The target was a GYD domain-containing protein from Bacillus.

Target sequence: MQKYILLAKFNREGNVNIKNISERFSNLHKNYERFGGRILTAYAIVGEYDMVITFEAPDILAVKKIDLAGKLPGMVETKIFPLLDMGEFQQLVTEI

Starting nanobody (VHH), numbered sequentially along the chain: QVQLQESGGGLVQAGGSLRLSCAASERIDGRYAIGWFRQGPGKEREFAAAISSDGRSTYYADSVKGRFTISRDNDKNTVYLQMNSLKPDDTAVYYCAALPAWLNVPRSNQDWYFYWGQGTQVTVSS

Modelled complex:
Amino acid sequence: MQKYILLAKFNREGNVNIKNISERFSNLHKNYERFGGRILTAYAIVGEYDMVITFEAPDILAVKKIDLAGKLPGMVETKIFPLLDMGEFQQLVTEI
Amino acid sequence: QVQLQESGGGLVQAGGSLRLSCAASERIDGRYAIGWFRQGPGKEREFAAAISSDGRSTYYADSVKGRFTISRDNDKNTVYLQMNSLKPDDTAVYYCAALPAWLNVPRSNQDWYFYWGQGTQVTVSS
């Protein structure tokens, strides 16, 4: 399982209120599980982006499925980046 | 997707005890907090008790504190609600529910529980 970070920005059609927020997270959680992924953390952001999610997925195809499925309602734009644990990064540096 | 199944409900006299079980279809240790909620006749569903995903924290509604004890058995992938000193007001359908460990929300807030069992009836006669 490889780790990733997803940054999400809602468009004008994305409307977040207290009644819908738990339902949106429930659907999000189930969508990740459907494609073999697992959410590790999630936060709302105060800034350019609206939400950050860290997650695990088995391969890049699973990541693409998660991303595309999350975009189908047409409410969000996303950026996704793979993550290295700091120990992995440290090890990589010793090889340069 | 987690599936939850409650068992152990029934009819009991006031002052009696029951033990409810919540069996999960997949591993919950480290992944889900488990909560018990109840809905009495003509009442809204309300929080009763919860246990954290690692089992280290327990939470109780004031109405059940000291009478109910929540515990988990990770080997059996099951959460228990021991209900002692039962009162007629404890009559309700009892639901177990799962809340993902990655959510930092109050464990009493039913809106954040993503998976729910079908419920088990507890009836306390006077």

All structures and effects on binding described here came from computation, and none was measured.

The first candidate carried p.Tyr32Gln in the nanobody's CDR1, where the tyrosine had hydrogen-bonded to the target's helical residues His29 and Glu33. Predicted binding was sharply reduced, and the starting design remained the incumbent, the best design so far. No reliable pose emerged. Glutamine can form hydrogen bonds too, so the reach and rigidity of the tyrosine ring probably mattered.

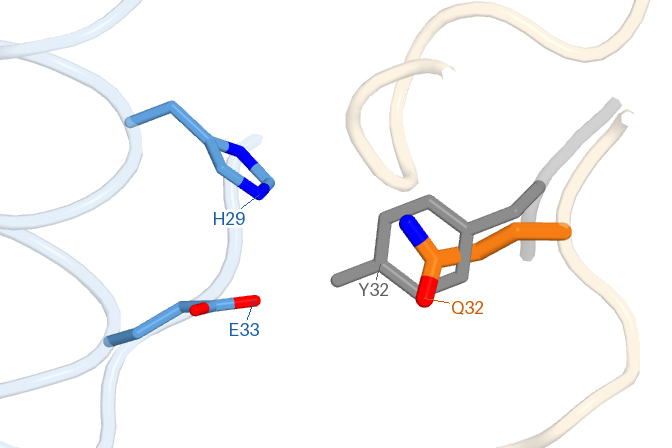
Mutation p.Tyr32Gln is overlaid on the earlier pose near target His29 and Glu33, with the old side chain gray, the new one orange and target residues blue. Each close-up shows one of several predicted models, with close polar atoms joined by dashes; the discussion ignores those that don't recur across predictions.

The next candidate combined p.Tyr32Asp with p.Pro100Ala, replacing the same tyrosine and a CDR3 proline that had rested against target His29. It badly underperformed in silico and could not be placed with confidence. Aspartate may have brought an unwelcome negative charge toward target Glu33, and alanine may have loosened the loop, but their effects could not be separated.

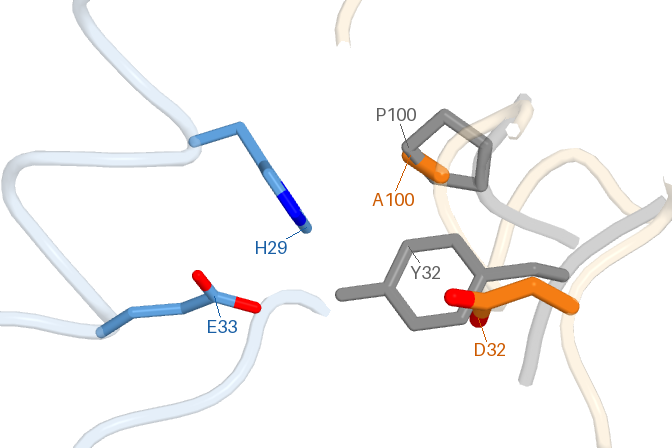
Mutations p.Tyr32Asp and p.Pro100Ala are overlaid on the earlier pose near target His29 and Glu33.

Mutation p.Arg56Gly, at a CDR2 position without lasting target contact, was paired with p.Trp102Tyr in CDR3. The tryptophan had lain against the target's helical Phe25 and His29 and its strand residues Ile39 and Ala42, hydrogen-bonding to His29. Computed binding went up greatly, and this candidate became the incumbent. Tyr102 kept those contacts, while Gly56 made none. Elsewhere, binder Arg31 gained a salt bridge to target Glu33, binder Leu103 met target Phe25, and binder Phe114 gained a backbone hydrogen bond with target Lys30. The smaller ring may have let the nanobody settle better, although the glycine could also have contributed.

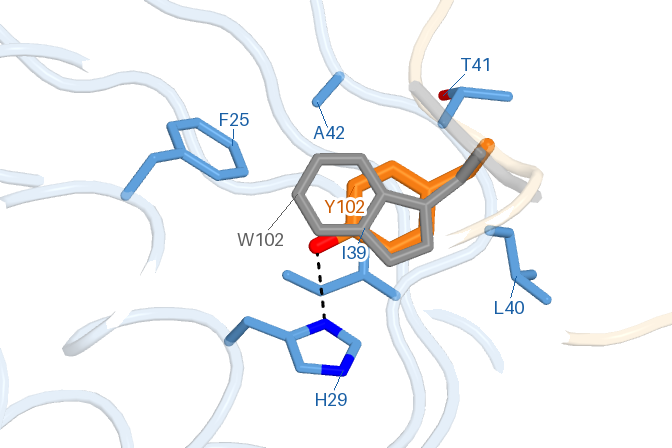
Mutation p.Trp102Tyr is shown with target Phe25, His29, Ile39, Leu40, Thr41 and Ala42.

On that background, p.Arg107Leu replaced a CDR3 arginine that had no persistent contact with the target. The candidate outperformed the incumbent in silico and took its place, carrying all three mutations forward. Leu107 made no lasting contact either, so the interface did not explain the gain; an indirect effect on loop shape or charge was possible.

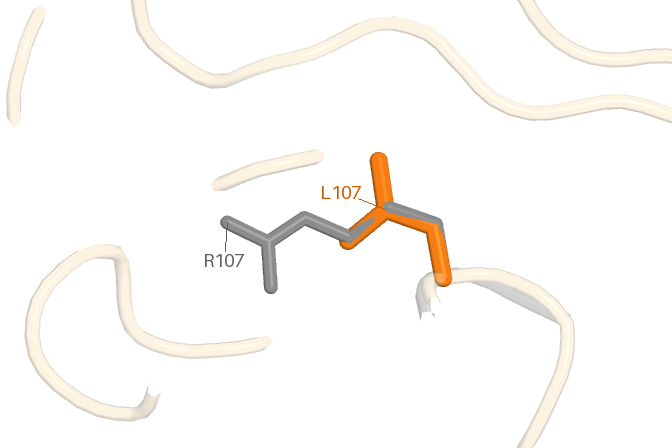
Mutation p.Arg107Leu is shown, with no target residue near enough to be drawn.

With p.Pro100Val, the binder's proline against target His29 gave way to a branched side chain. This candidate was expected to be a much weaker binder. Val100 lay against target Ser26 instead, and the pose shifted. Binder Tyr102 left target Phe25's side chain and hydrogen-bonded to the backbone of Phe25, Ser26 and Leu28, while binder Tyr32 lost its packing on His29 and its bond to Glu33. Proline's constrained backbone had probably kept the loop in register.

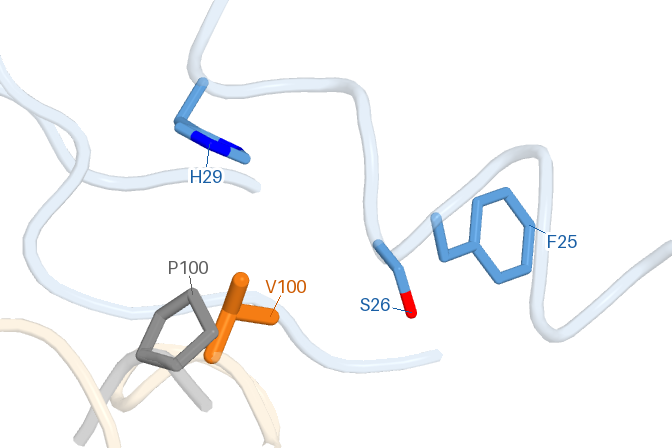
Mutation p.Pro100Val is shown with target Phe25, Ser26 and His29.

Two CDR3 aromatics were then changed by p.Phe114Gly and p.Tyr115Leu. Phe114 had covered target Phe25, Ser26 and His29, with a backbone hydrogen bond involving Lys30; Tyr115 had leaned on target His29 and Lys30 and hydrogen-bonded to Glu33. Computed binding fell steeply. Gly114 only grazed target Ser26 and Asn27, and Leu115 held no stable contact. Binder Tyr102 found new contacts, but both it and binder Trp112 lost their packing on target Phe25. Removing both rings apparently left the helix poorly covered.

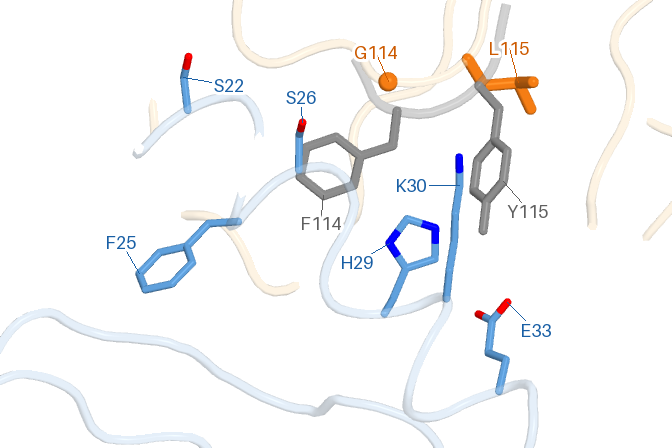
Mutations p.Phe114Gly and p.Tyr115Leu are shown with target Ser22, Phe25, Ser26, His29, Lys30 and Glu33.

Another candidate joined p.Tyr102Trp, at the ring spanning the target's helix and strand, to p.Leu103Phe, whose leucine had no consistent target contact in the incumbent. Predicted binding was greatly reduced, and the modelled complex was too uncertain to interpret. Two enlarged neighbours might have crowded the loop, though either mutation could have been responsible.

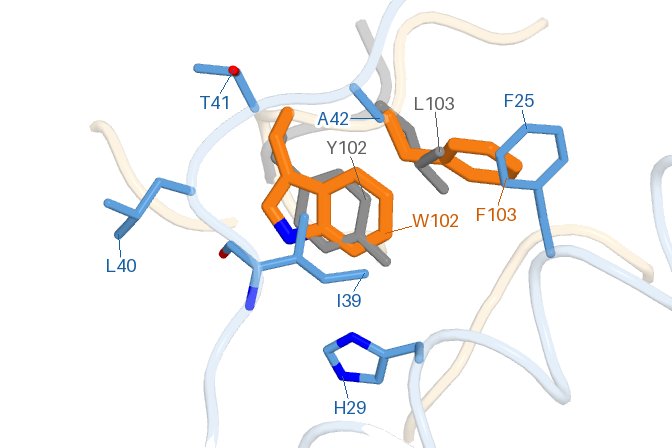
Mutations p.Tyr102Trp and p.Leu103Phe are shown with target Phe25, His29, Ile39, Leu40, Thr41 and Ala42.

Mutations p.Tyr32Leu and p.Phe114Tyr altered the binder's hydrogen-bonding partner for target His29 and Glu33 together with its ring over Phe25, Ser26 and His29. The pair underperformed by a wide margin in silico, yielding no trustworthy pose. Leucine could not supply the side-chain hydrogen bonds of Tyr32, which was a plausible cause, but the added hydroxyl at 114 may have hurt as well.

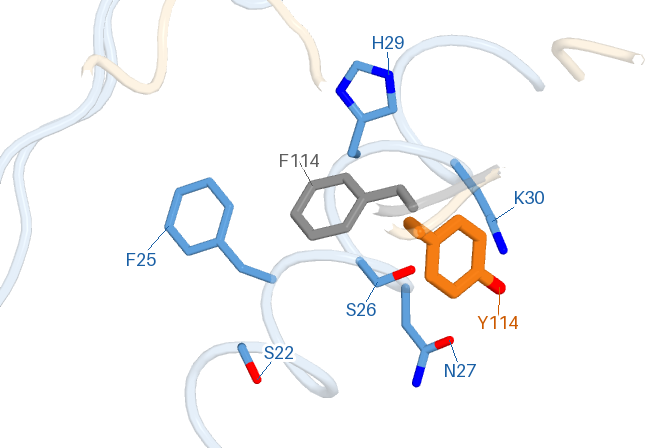
Mutation p.Phe114Tyr is overlaid on the earlier pose with target Ser22, Phe25, Ser26, Asn27, His29 and Lys30.

Next, p.Ile34Met changed a CDR1 residue with no regular target contact, while p.Tyr102Trp replaced the tyrosine against target Phe25, His29, Ile39 and Ala42. The result was expected to be a far weaker binder. Met34 stayed clear of the target, and Trp102 kept all of the tyrosine's contacts and even reached target Leu40. The contacts therefore did not account for the loss. The bulkier ring may have fitted less comfortably, or methionine may have disturbed the nanobody's core.

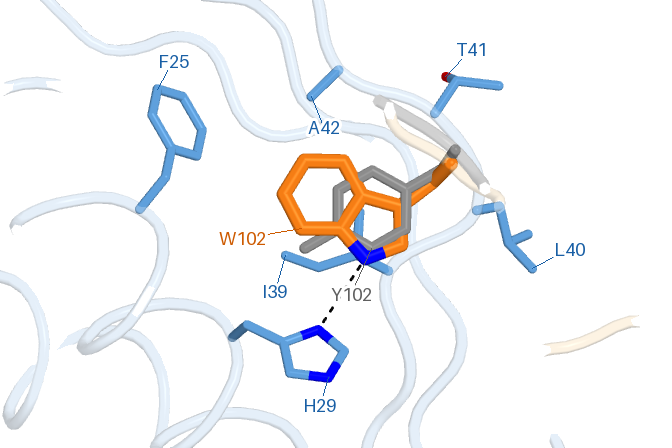
Mutation p.Tyr102Trp is shown with target Phe25, His29, Ile39, Leu40, Thr41 and Ala42.

The single mutation p.Phe114Leu tested the binder ring that had lain across target Phe25, Ser26 and His29. Computed binding went down markedly. Leu114 still touched Ser26 and His29, but both the packing on Phe25 and the backbone hydrogen bond with Lys30 were gone. Hydrophobicity alone seemed insufficient here, where a broad, flat ring could reach further along the helix.

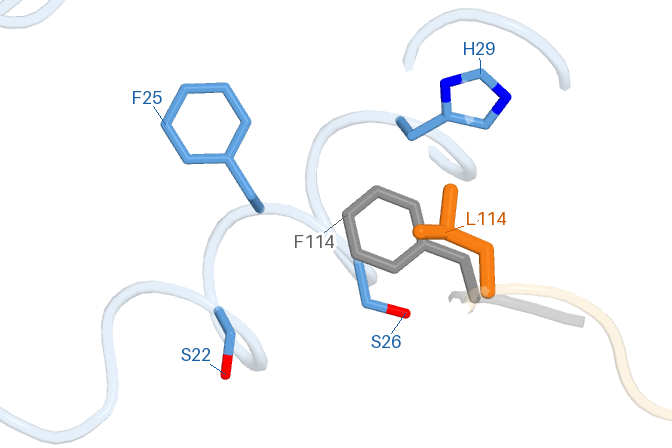
Mutation p.Phe114Leu is shown with target Ser22, Phe25, Ser26 and His29.

In p.Tyr102Met, a flexible side chain replaced the tyrosine that had bridged the target's helix and strand and hydrogen-bonded to His29. Predicted binding was reduced severely, and no dependable pose was found. Methionine could offer nonpolar surface, but presumably lacked the flat shape and hydrogen-bond donor that suited this site.

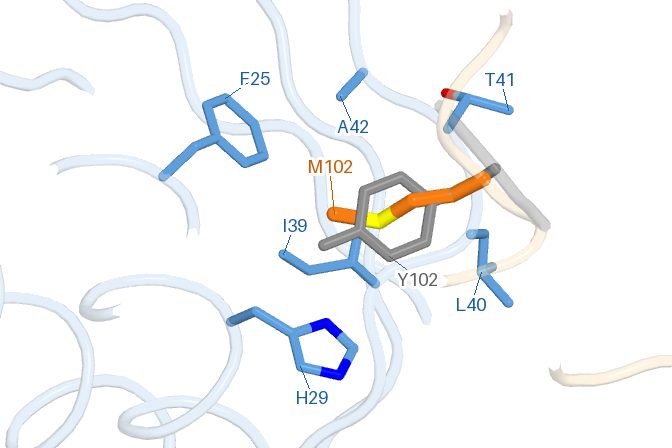
Mutation p.Tyr102Met is overlaid on the earlier pose with target Phe25, His29, Ile39, Leu40, Thr41 and Ala42.

Mutation p.Tyr115Ile exchanged the binder tyrosine that had packed against target His29 and Lys30 and bonded to Glu33. In silico, the candidate heavily underperformed the incumbent. Like leucine before it, isoleucine made no lasting contact. Binder Tyr102 picked up target Thr41, but the hydrogen bonds linking binder Tyr32 to target Glu33 and binder Phe114 to target Lys30 disappeared. Tyr115 thus appeared to steady its neighbours' interactions as well as supplying its own.

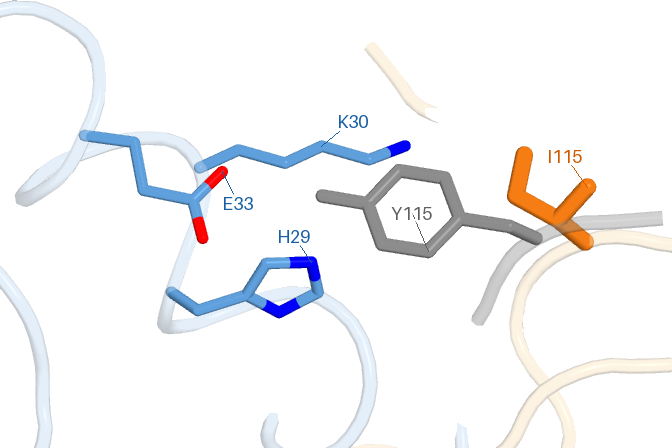
Mutation p.Tyr115Ile is shown with target His29, Lys30 and Glu33.

A negative charge was removed from CDR3 by p.Asp111Asn, at a residue that had only brushed target Ser22. Predicted binding was essentially unchanged, and the incumbent was retained. Asn111 made the same glancing contact, suggesting that this charge mattered little at the rim of the interface.

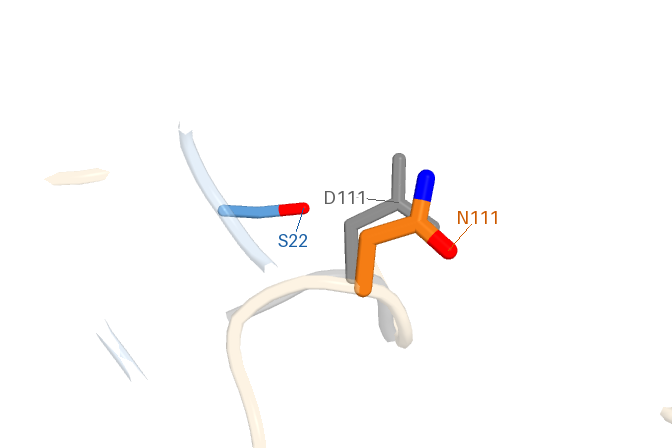
Mutation p.Asp111Asn is shown with target Ser22.

The combination of p.Pro100Met and p.Phe114Tyr changed two binder residues that had both touched target His29, with Phe114 also covering Phe25 and Ser26. Computed binding dropped a long way. Met100 still met His29, whereas Tyr114 left Phe25 and His29 for Ser26, Asn27 and Lys30, hydrogen-bonding to Lys30. Binder Tyr115 gained a hydrogen bond to target His29 as binder Tyr32 lost its own. The ring's displacement or the missing proline constraint could each have outweighed the new bonds.

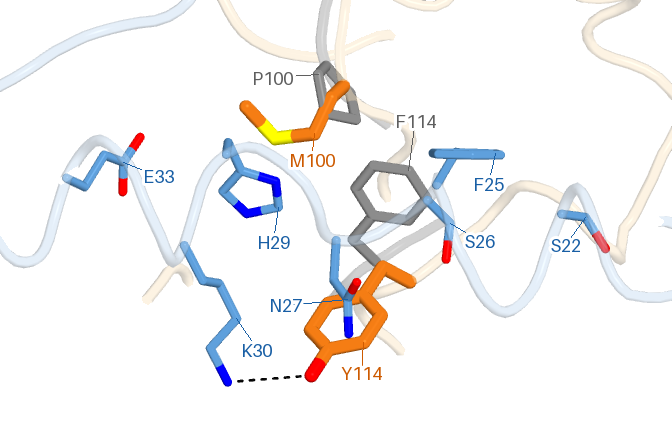
Mutations p.Phe114Tyr and p.Pro100Met are shown with target Ser22, Phe25, Ser26, Asn27, His29, Lys30 and Glu33.

Mutations p.Phe114Asp and p.Tyr115Gln put polar side chains in place of the two binder rings that had lined the target helix from Phe25 to Glu33. A much weaker binder was expected from this pair, and its position on the target was unresolved. Although Lys30 and Glu33 offered potential polar partners, these apparently could not make up for the lost aromatic packing.

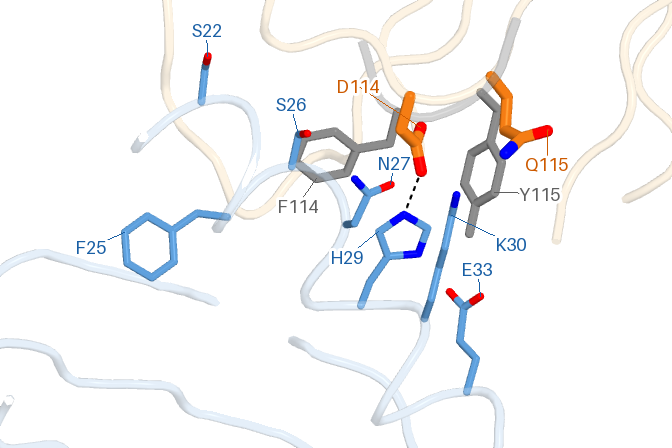
Mutations p.Phe114Asp and p.Tyr115Gln are shown with target Ser22, Phe25, Ser26, Asn27, His29, Lys30 and Glu33.

With p.Tyr102Asn, a short amide replaced the binder ring that had contacted target Phe25, His29, Ile39 and Ala42. The candidate underperformed drastically in silico and gave no credible pose. Asparagine retained hydrogen-bonding ability but was probably too small and polar for this largely hydrophobic patch.

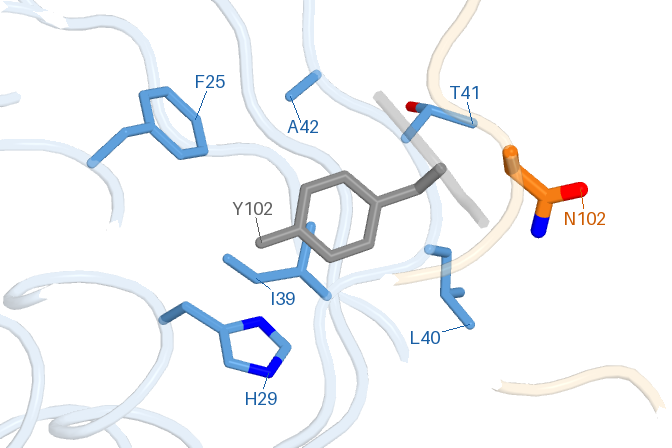
Mutation p.Tyr102Asn is overlaid on the earlier pose with target Phe25, His29, Ile39, Leu40, Thr41 and Ala42.

Mutation p.Ser53Trp, at a CDR2 serine without sustained target contact, was combined with p.Tyr102Trp, at the tyrosine between the target's helix and strand. Predicted binding was much reduced, and the pose was again uncertain. Every candidate that restored Trp102 had now fared poorly, which pointed to a preference for tyrosine, although each had also carried a second mutation.

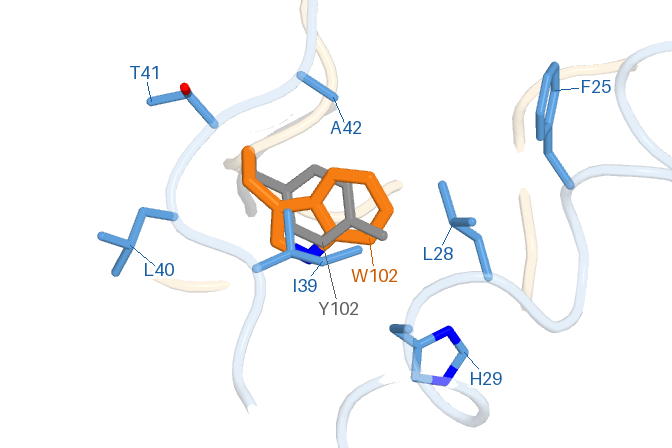
Mutation p.Tyr102Trp is shown with target Phe25, Leu28, His29, Ile39, Leu40, Thr41 and Ala42.

The best design overall carried p.Arg56Gly, p.Trp102Tyr and p.Arg107Leu. It far outperformed the starting nanobody in silico, and its interface was predicted with confidence.

Final sequence: QVQLQESGGGLVQAGGSLRLSCAASERIDGRYAIGWFRQGPGKEREFAAAISSDGGSTYYADSVKGRFTISRDNDKNTVYLQMNSLKPDDTAVYYCAALPAYLNVPLSNQDWYFYWGQGTQVTVSS

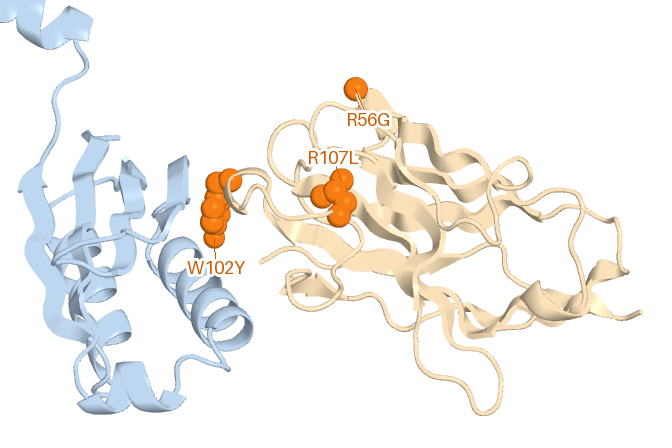
The whole final complex is shown with the target pale blue, the binder pale orange and the side chains that differ from the start as orange spheres.

Taken together, the predictions favored aromatic cover of the target helix around Phe25 and His29, with polar partners for Glu33. On the binder, position 102 did best with tyrosine, which spanned helix and strand while hydrogen-bonding to target His29. Position 114 favored a phenylalanine reaching target Phe25, and positions 32 and 115 favored tyrosines, whose rings met His29 and whose hydroxyls could reach Glu33. Proline at 100 seemed to hold this arrangement in place. Binder Trp112, against target Ile21, Ser22 and Phe25, and binder Arg31, paired with target Glu33, also contributed contacts but were never varied.

The predictions disfavored aliphatic or small polar replacements for the rings at 32, 102, 114 and 115, loss of Pro100 and, less certainly, tryptophan at 102 or tyrosine at 114. There was more freedom away from the centre, where binder position 111 accepted asparagine and position 107 favored leucine over arginine. Extra contacts did not by themselves improve computed binding, particularly when those with target Phe25, His29 or Glu33 were lost.